# A nanobody against LolA: reading the interface

The target is LolA, the outer membrane lipoprotein carrier protein, from Flavobacteriales. The binder is a 112-residue nanobody, numbered sequentially along its chain rather than by an antibody scheme. All structures and binding effects described here are computed, not measured.

Target sequence: MKLKFAIFFLLLFVKSFSQNFEGEIVYKNVCKSNKPDWKIEYCQLITDSIQNFYYKNGSYKYSHPKNENWTIFKQKENKIYTKTKKGKIFWKYTNSYNDSIVNVTINKKVLNILGYDCDELILETISGIQKYYYNSKLSINPELYKNHKYGNLYSITLITKSIPLKTIFIIESQGLVLESTAIKLDIDIIDKKIFLIPKNIEIEDGNF

Starting design: EVQLVESGGGLVQAGGSLRLSCVASGITLGEFPVAWYRQPPGNERDWVATIIEDKTFYADSVKGRFTVSRDNAKNTLYLQMNSLEPEDTATYYCWDGWSQIWGQGTLVTVSS

This is the structural model for those sequences.
């Protein structure tokens, strides 16, 4: 009886520890260029230097620290909502994308981020090269994204099965490299209210 | 659905001008970055110009010759191409930062 109870308790405990990642990450974003003159202004327009990231059960939010602009994916709706700096909210379904993947490379244990040894996924697409640095300890369920084609997210998460700790977008035609690196990671319960769409803001349909 | 339809390509002599149009449907272009790219025959797709908000940016190879603009009332992105050179021969593509979708392209051929 003691052994059967211990085995049953252990199986439940192991199942609890295999729960997918829930929590928040702070990303530091850097726009690098080998073309000097116009790049500072362009970089400032296309990146926020800090983004707060929140994750729960397939839903995610990226936000400016002051929450002035943000992007929310609501997993059950399969919709992305984006509030722009001008205060308007747009939404779209995520079920189409045409920046096709041309080549895939995976390298094991190429760098350490926040104490995690990360593998590297390199995607070559029509638009450029994308690199993702990930560790399986930050696991997610890829099946939550089977209808999330936008950004090649389903294809990426089928391979990484995790939230990336670093991403690099190489835009060779512009001489730009965009990097996003996790500088803080908190594994904790996320209030699902963080994913609510404010009802007092104009919402425009940008759907495909 | 969001659709991007390029037009205005054709055959032009060196030193000539063309104006390309990209008509968007299913989205308002004013809030998101929009760009022109081009793909020369047998080569990779190269960035040409971008509008972000009301600021414009150009590749060095076209700066001073090409002008990108947007007509919000017509939901249309334009590329005015002046002083065309044979190396400007390419299929020109519109790209929208919200959808991150390419149009079908319009062919520009510049003869010497």
């Amino acid at each position: 009886m003691k052994l059967k109870f211990a085995i049953f308790f252990l199986l439940l405990f192991v199942k609890s520890f295999s729960q997918n990642f829930e929590g928040e990450i702070v990303y530091k974003n850097v726009c690098k260029s080998n073309k000097p003159d116009w790049k500072i202004e362009y970089c400032q327009l296309i990146t926020d230097s800090i983004q707060n990231f929140y994750y729960k059960n397939g839903s995610y939010k990226y936000s400016h620290p002051k929450n002035e602009n943000w992007t929310i994916f609501k997993q059950k709706e399969n919709k992305i909502y984006t509030k722009t700096k001008k205060g308007k909210i747009f939404w779209k379904y995520t079920n189409s994308y045409n920046d096709s993947i041309v080549n895939v490379t995976i390298n094991k244990k190429v760098l350490n981020i926040l104490g995690y040894d990360c593998d590297e996924l390199i995607l070559e697409t029509i638009s450029g090269i994308q690199k993702y640095y990930y560790n399986s300890k930050l696991s997610i369920n890829p099946e939550l994204y089977k209808n999330h084609k936008y950004g090649n997210l389903y294809s990426i998460t089928l391979i990484t099965k995790s939230i990336p700790l670093k991403t690099i977008f190489i835009i060779e035609s512009q001489g730009l490299v965009l990097e996003s690196t996790a500088i803080k990671l908190d594994i904790d319960i996320i209030d699902k209210k963080i994913f609510l769409i404010p009802k007092n803001i104009e919402i425009e349909d940008g759907n495909f | 659905e969001v659709q991007l339809v390029e037009s205005g390509g054709g055959l032009v002599q060196a030193g000539g001008s063309l104006r390309l149009s990209c008509v968007a449907s299913g989205i308002t272009l004013g809030e998101f970055p929009v760009a022109w790219y081009r793909q020369p025959p047998g080569n990779e797709r190269d960035w040409v110009a971008t509008i972000i908000e009301d600021k414009t940016f150009y590749a060095d190879s076209v700066k001073g010759r090409f002008t990108v603009s947007r007509d919000n009332a017509k939901n249309t992105l334009y590329l005015q191409m002046n002083s065309l050179e044979p190396e400007d021969t390419a299929t020109y593509y519109c790209w929208d930062g919200w959808s991150q979708i390419w149009g079908q392209g319009t062919l520009v051929t510049v003869s010497s």

The starting design spans two surfaces. On the target's helices, binder residues T50, I52 and F57 of CDR2 gather around Y42, while the binder's framework W47 rests on W38. The binder's K55 forms a salt bridge with the target's E41. On the target's strands, F90 is met by the binder's E31 and F32 from CDR1 and W98 from CDR3. The nanobody's N-terminus lies against the target's F208.

Each mutant is compared with the parent sequence, meaning the best design up to that point. Replacements always name binder residues.

## CDR2 and the target's helices

What does T50P do, given that the threonine packs against the target's Y42? This mutant is expected to be a stronger binder and becomes the parent sequence. Proline touches the target's W38 as well as Y42, and the binder's W47 gains contact with K39 and Y42 on the same helix. A compact, nonpolar ring probably suits these aromatic side chains better than a hydroxyl-bearing threonine.

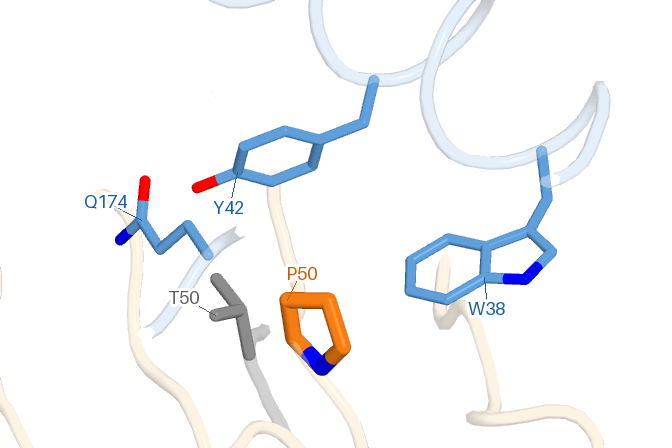
T50P beside the target's W38, Y42 and Q174, with the old side chain in gray, the new one in orange and target residues in blue. Throughout, dashed lines are the polar contacts of just the one model drawn; the discussion ignores those that don't recur across predictions.

With proline lying against the target's W38 and Y42, how does P50Q fare? It is expected to be a weaker binder, so proline stays. Glutamine hydrogen-bonds to the target's Y42 and Q174 but gives up W38, and backbone hydrogen bonds to the target's K86 and N207 disappear elsewhere. The new polar contacts apparently do not repay these losses.

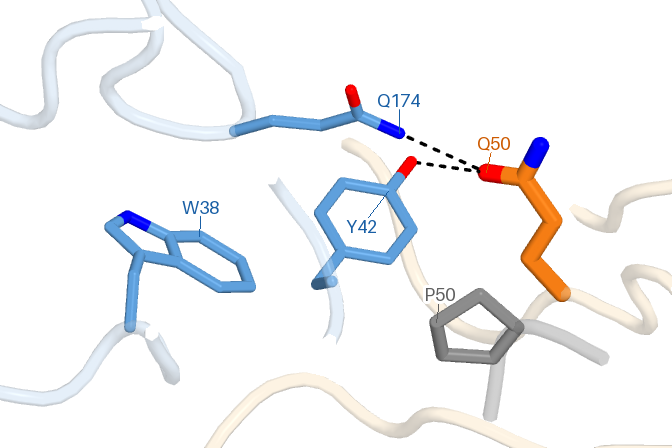
P50Q with the target's W38, Y42 and Q174.

## The strand face and the flanks of CDR2

The binder's W98 packs against the target's T82, F90, W91, K92 and G206, and makes hydrogen bonds with K92 and the backbone of G206. What follows from W98F? A weaker binder is expected, and tryptophan is kept. Phenylalanine reaches only the target's F90 and F208. It is smaller and has no ring NH to donate, so aromatic character alone seems insufficient here.

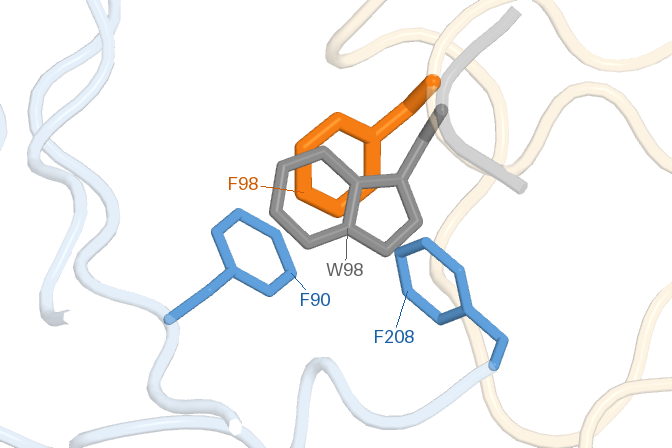
W98F with the target's F90 and F208, the old binder laid onto the new pose.

The binder's A59 only grazes the target's W38. What is the effect of A59V? The mutant is expected to be a stronger binder, and V59 joins P50 in the parent sequence. Valine packs properly against W38, its extra methyl groups probably closing a gap that alanine leaves open.

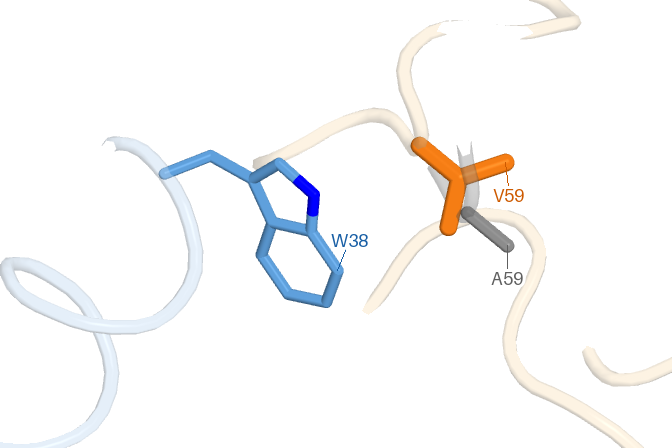
A59V with the target's W38.

How does D54E affect a position that forms a salt bridge with the target's K86? Predicted binding is about the same, and the parent sequence keeps aspartate. Glutamate makes the same bridge, suggesting that a flexible lysine on a loop can accommodate either length of acid.

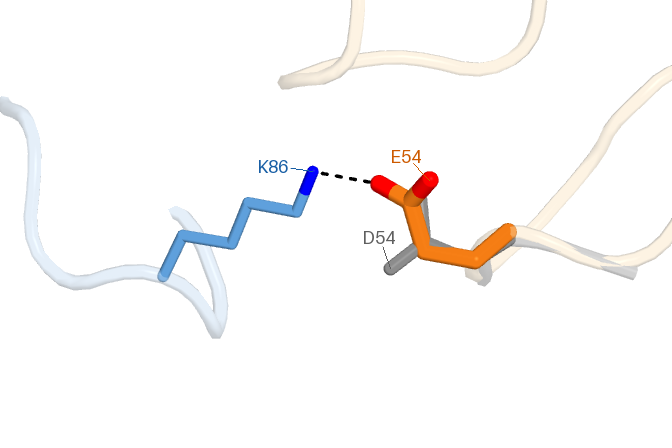
D54E with the target's K86.

In CDR1, T28 hydrogen-bonds to the target's K88 and E204, while W98 covers the strands around the target's F90. What happens with T28K+W98E? This mutant is expected to be a far weaker binder and is set aside. The new K28 forms a salt bridge with the target's E204, and E98 forms one with K92. However, the tryptophan's broad packing is gone, and the binder's I27 leaves F90. Lost packing is a plausible cause, though this mutant alone cannot divide the cost between the replacements.

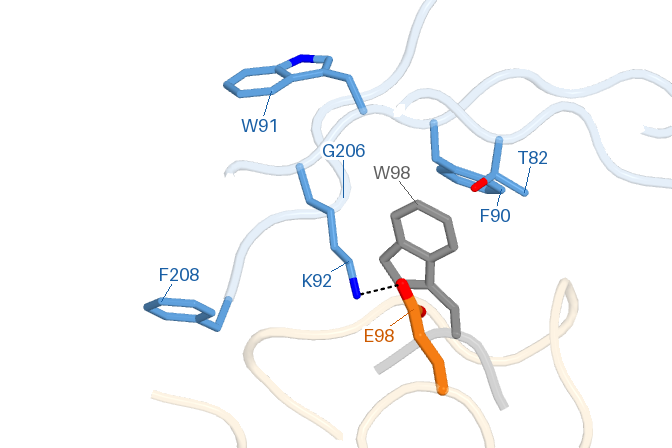
W98E with the target's T82, F90, W91, K92, G206 and F208.

## The aromatic residues of CDR2

The binder's F57 lies across the target's W38, E41, Y42 and L45. Where does F57N lead? It is expected to give a weaker binder, so phenylalanine remains. Asparagine just brushes Y42, and the pose shifts, with CDR1 losing contacts to the target's F90 and K88. The large ring probably helps seat the whole nanobody, which a short polar side chain cannot do.

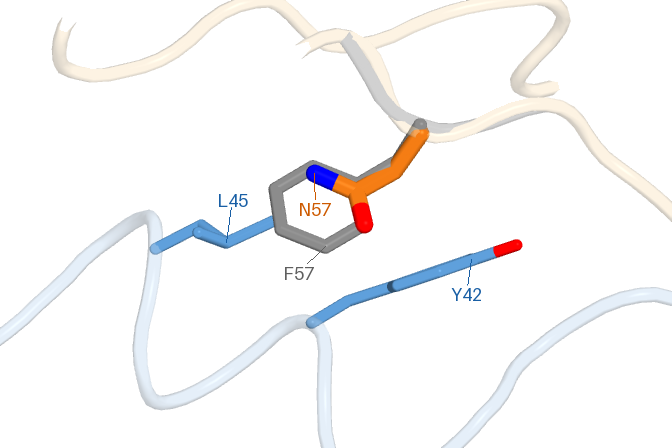
F57N with the target's Y42 and L45, the old binder laid onto the new pose.

Next door, the binder's Y58 has only marginal contact with the target's W38. What about Y58E? The expectation is a weaker binder, and the replacement is dropped. Glutamate is just as distant from W38, and the binder's W95 gains contact with the target's Q174. These contacts do not explain the decline.

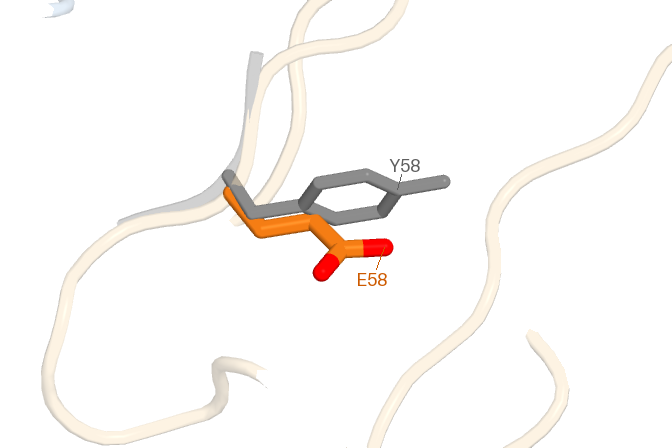
Y58E, with no target residue close enough to be drawn.

## CDR1 and the rim of the interface

The binder's G30 hydrogen-bonds to the target's K86 through its backbone. How does G30E compare? It is expected to bind about as well as the parent sequence, which retains glycine. The backbone bond survives, and the acid forms no salt bridge with K86. A main-chain contact may simply be indifferent to this added side chain.

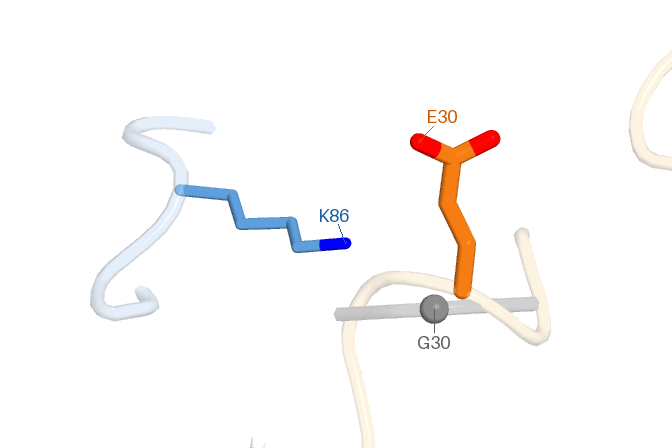
G30E with the target's K86.

The binder's I27 packs against the target's F90. What comes of I27F? Expected binding is essentially unchanged, and isoleucine stays. Phenylalanine touches the same F90 without finding another partner, so either hydrophobic side chain seems to serve.

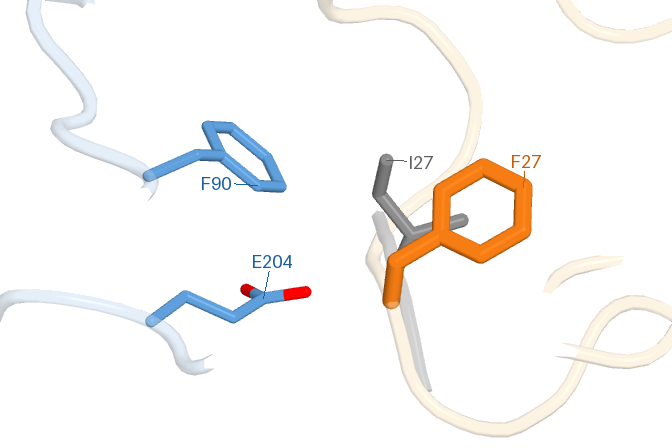
I27F with the target's F90 and E204.

What does Y58F do at the position that skims the target's W38? The prediction is for similar binding, and tyrosine is retained. Phenylalanine also barely reaches W38. Taken with Y58E, this suggests that the hydroxyl is dispensable, while either losing the ring or adding a charge is costly, perhaps through an effect within the nanobody.

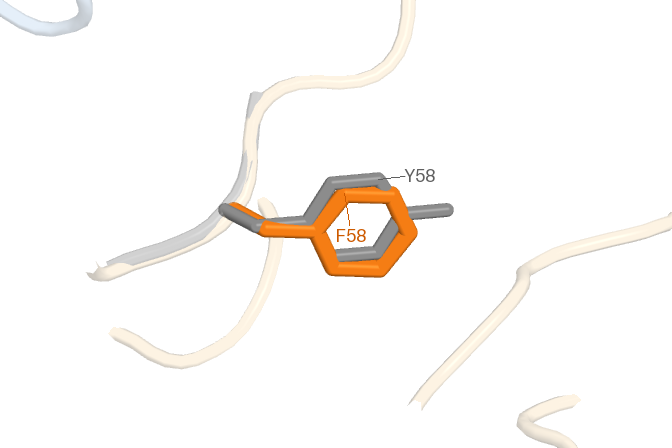
Y58F, with no target residue near enough to be shown.

## Positions 50 and 98

P50 sits against the target's W38 and Y42. What does P50T do now that V59 is present? The mutant is expected to be a far weaker binder, and proline is kept. Threonine touches only Y42, the binder's W47 loses its own contact with Y42, and contacts with the target's K88 and F208 also lapse. Valine at 59 apparently cannot stand in for proline, which seems to organize the packing around this helix.

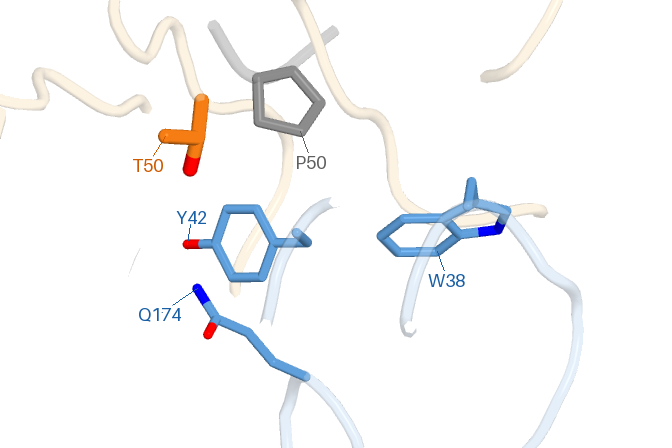
P50T with the target's W38, Y42 and Q174.

How does W98E behave alone, replacing the ring that spans the target's T82, F90, W91, K92 and G206? It is expected to be a weaker binder and is not carried forward. Glutamate again pairs with K92, while the binder's I27, T28 and F32 lose contacts with the target's F90, K88 and T82, respectively. Tryptophan may therefore also hold CDR1 in place. The decline is smaller than for T28K+W98E, suggesting that T28K adds a cost in that combination.

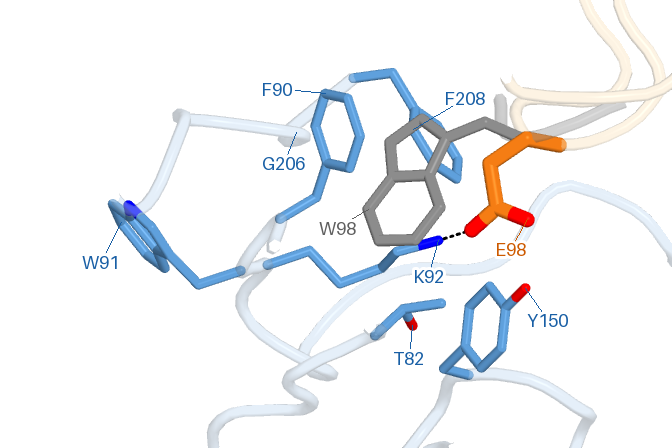
W98E with the target's T82, F90, W91, K92, Y150, G206 and F208.

## CDR1 and its neighboring loops

What does G30S change, where glycine's backbone bonds to the target's K86? No real difference in binding is expected, so glycine stays. Serine preserves the bond just as glutamate does, supporting the idea that the backbone does the work here.

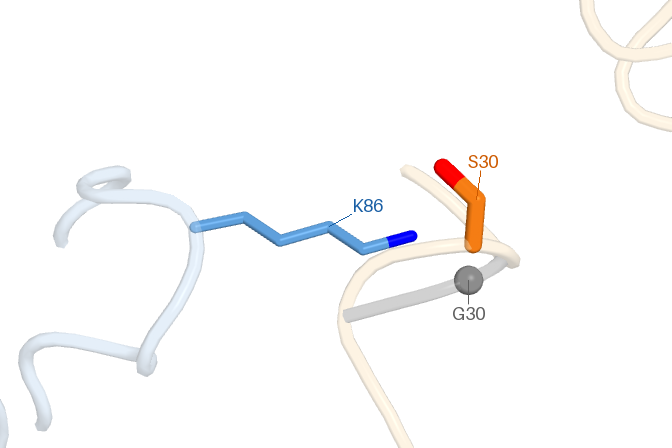
G30S with the target's K86.

The binder's P33 has no persistent target contact, while I52 packs against the target's Y42, L45 and I46. What is the result of P33E+I52V? A stronger binder is expected, and both replacements enter the parent sequence. E33 packs against Y42 and hydrogen-bonds to it, V52 keeps the isoleucine's partners, and the binder's W47 gains the target's K39 and L176. The new bond may help, and the smaller valine may let the surfaces settle together, but neither replacement is tested alone.

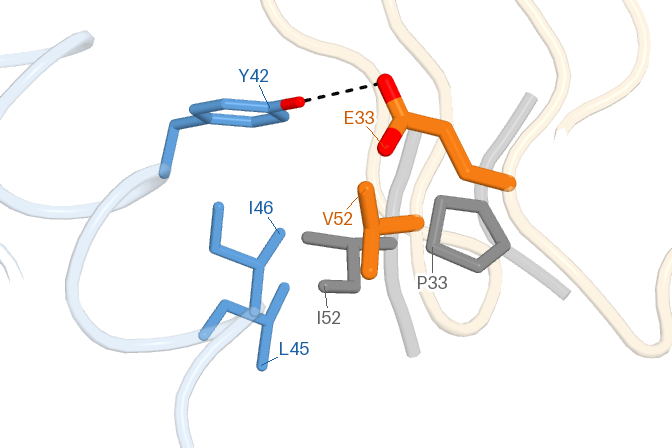
P33E+I52V with the target's Y42, L45 and I46.

The binder's T28 now hydrogen-bonds to the target's E204 through both backbone and side chain, and Q100 lightly touches the target's N98 and Y150. How does T28D+Q100G fare? Predicted binding stays about level, and the parent sequence is unchanged. D28 trades the bonds to E204 for a salt bridge with the target's K88, while G100 makes no lasting contact. The exchange may be an even one, or opposing effects of the replacements may cancel.

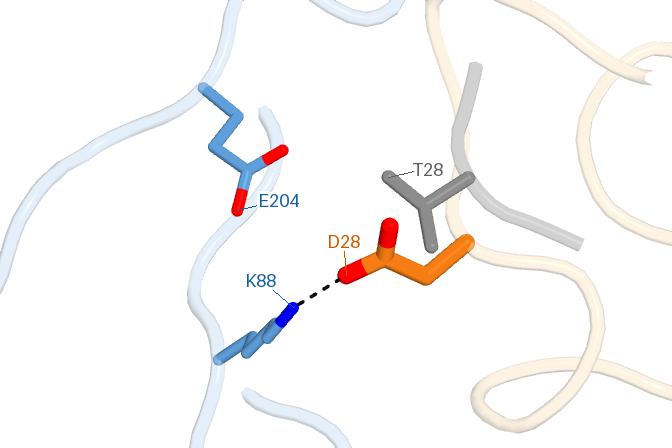
T28D with the target's K88 and E204.

## What this target wants from a binder

The best design overall carries P33E+T50P+I52V+A59V. It is expected to be a far stronger binder than the starting design, and its interface is predicted with confidence.

Final design: EVQLVESGGGLVQAGGSLRLSCVASGITLGEFEVAWYRQPPGNERDWVAPIVEDKTFYVDSVKGRFTVSRDNAKNTLYLQMNSLEPEDTATYYCWDGWSQIWGQGTLVTVSS

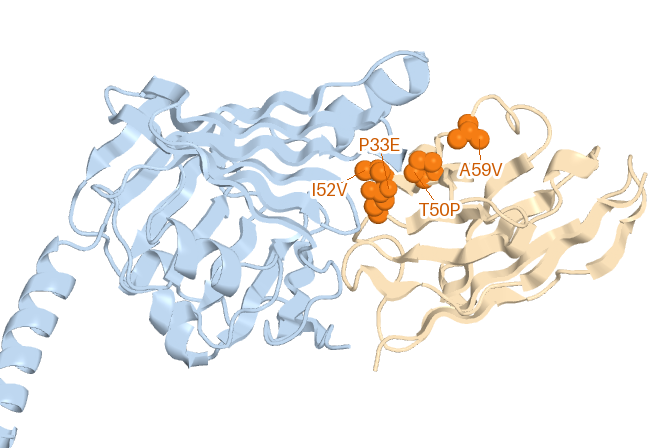
The whole final complex, with the target in pale blue, the binder in pale orange and side chains that differ from the start as orange spheres.

On the helices, the predictions favor close nonpolar packing around the target's W38, Y42 and L45. That means proline at binder position 50, a large ring at 57 and valine rather than alanine at 59, alongside the framework W47. Glutamate at 33, bonded to the target's Y42, is favored together with valine at 52.

On the strands, the predictions favor tryptophan at binder position 98, which both packs around the target's F90 and hydrogen-bonds to the backbone of G206. The rim is more permissive: binder position 27 accepts isoleucine or phenylalanine, 30 accepts glycine, serine or glutamate, 54 takes either acid, and 58 takes tyrosine or phenylalanine.

The changes to avoid, by these predictions, are polar side chains at binder positions 50 and 57, a smaller ring or an acid at 98, and an acid at 58. In these models, a new hydrogen bond or salt bridge does not make up for lost packing on the target's aromatic residues.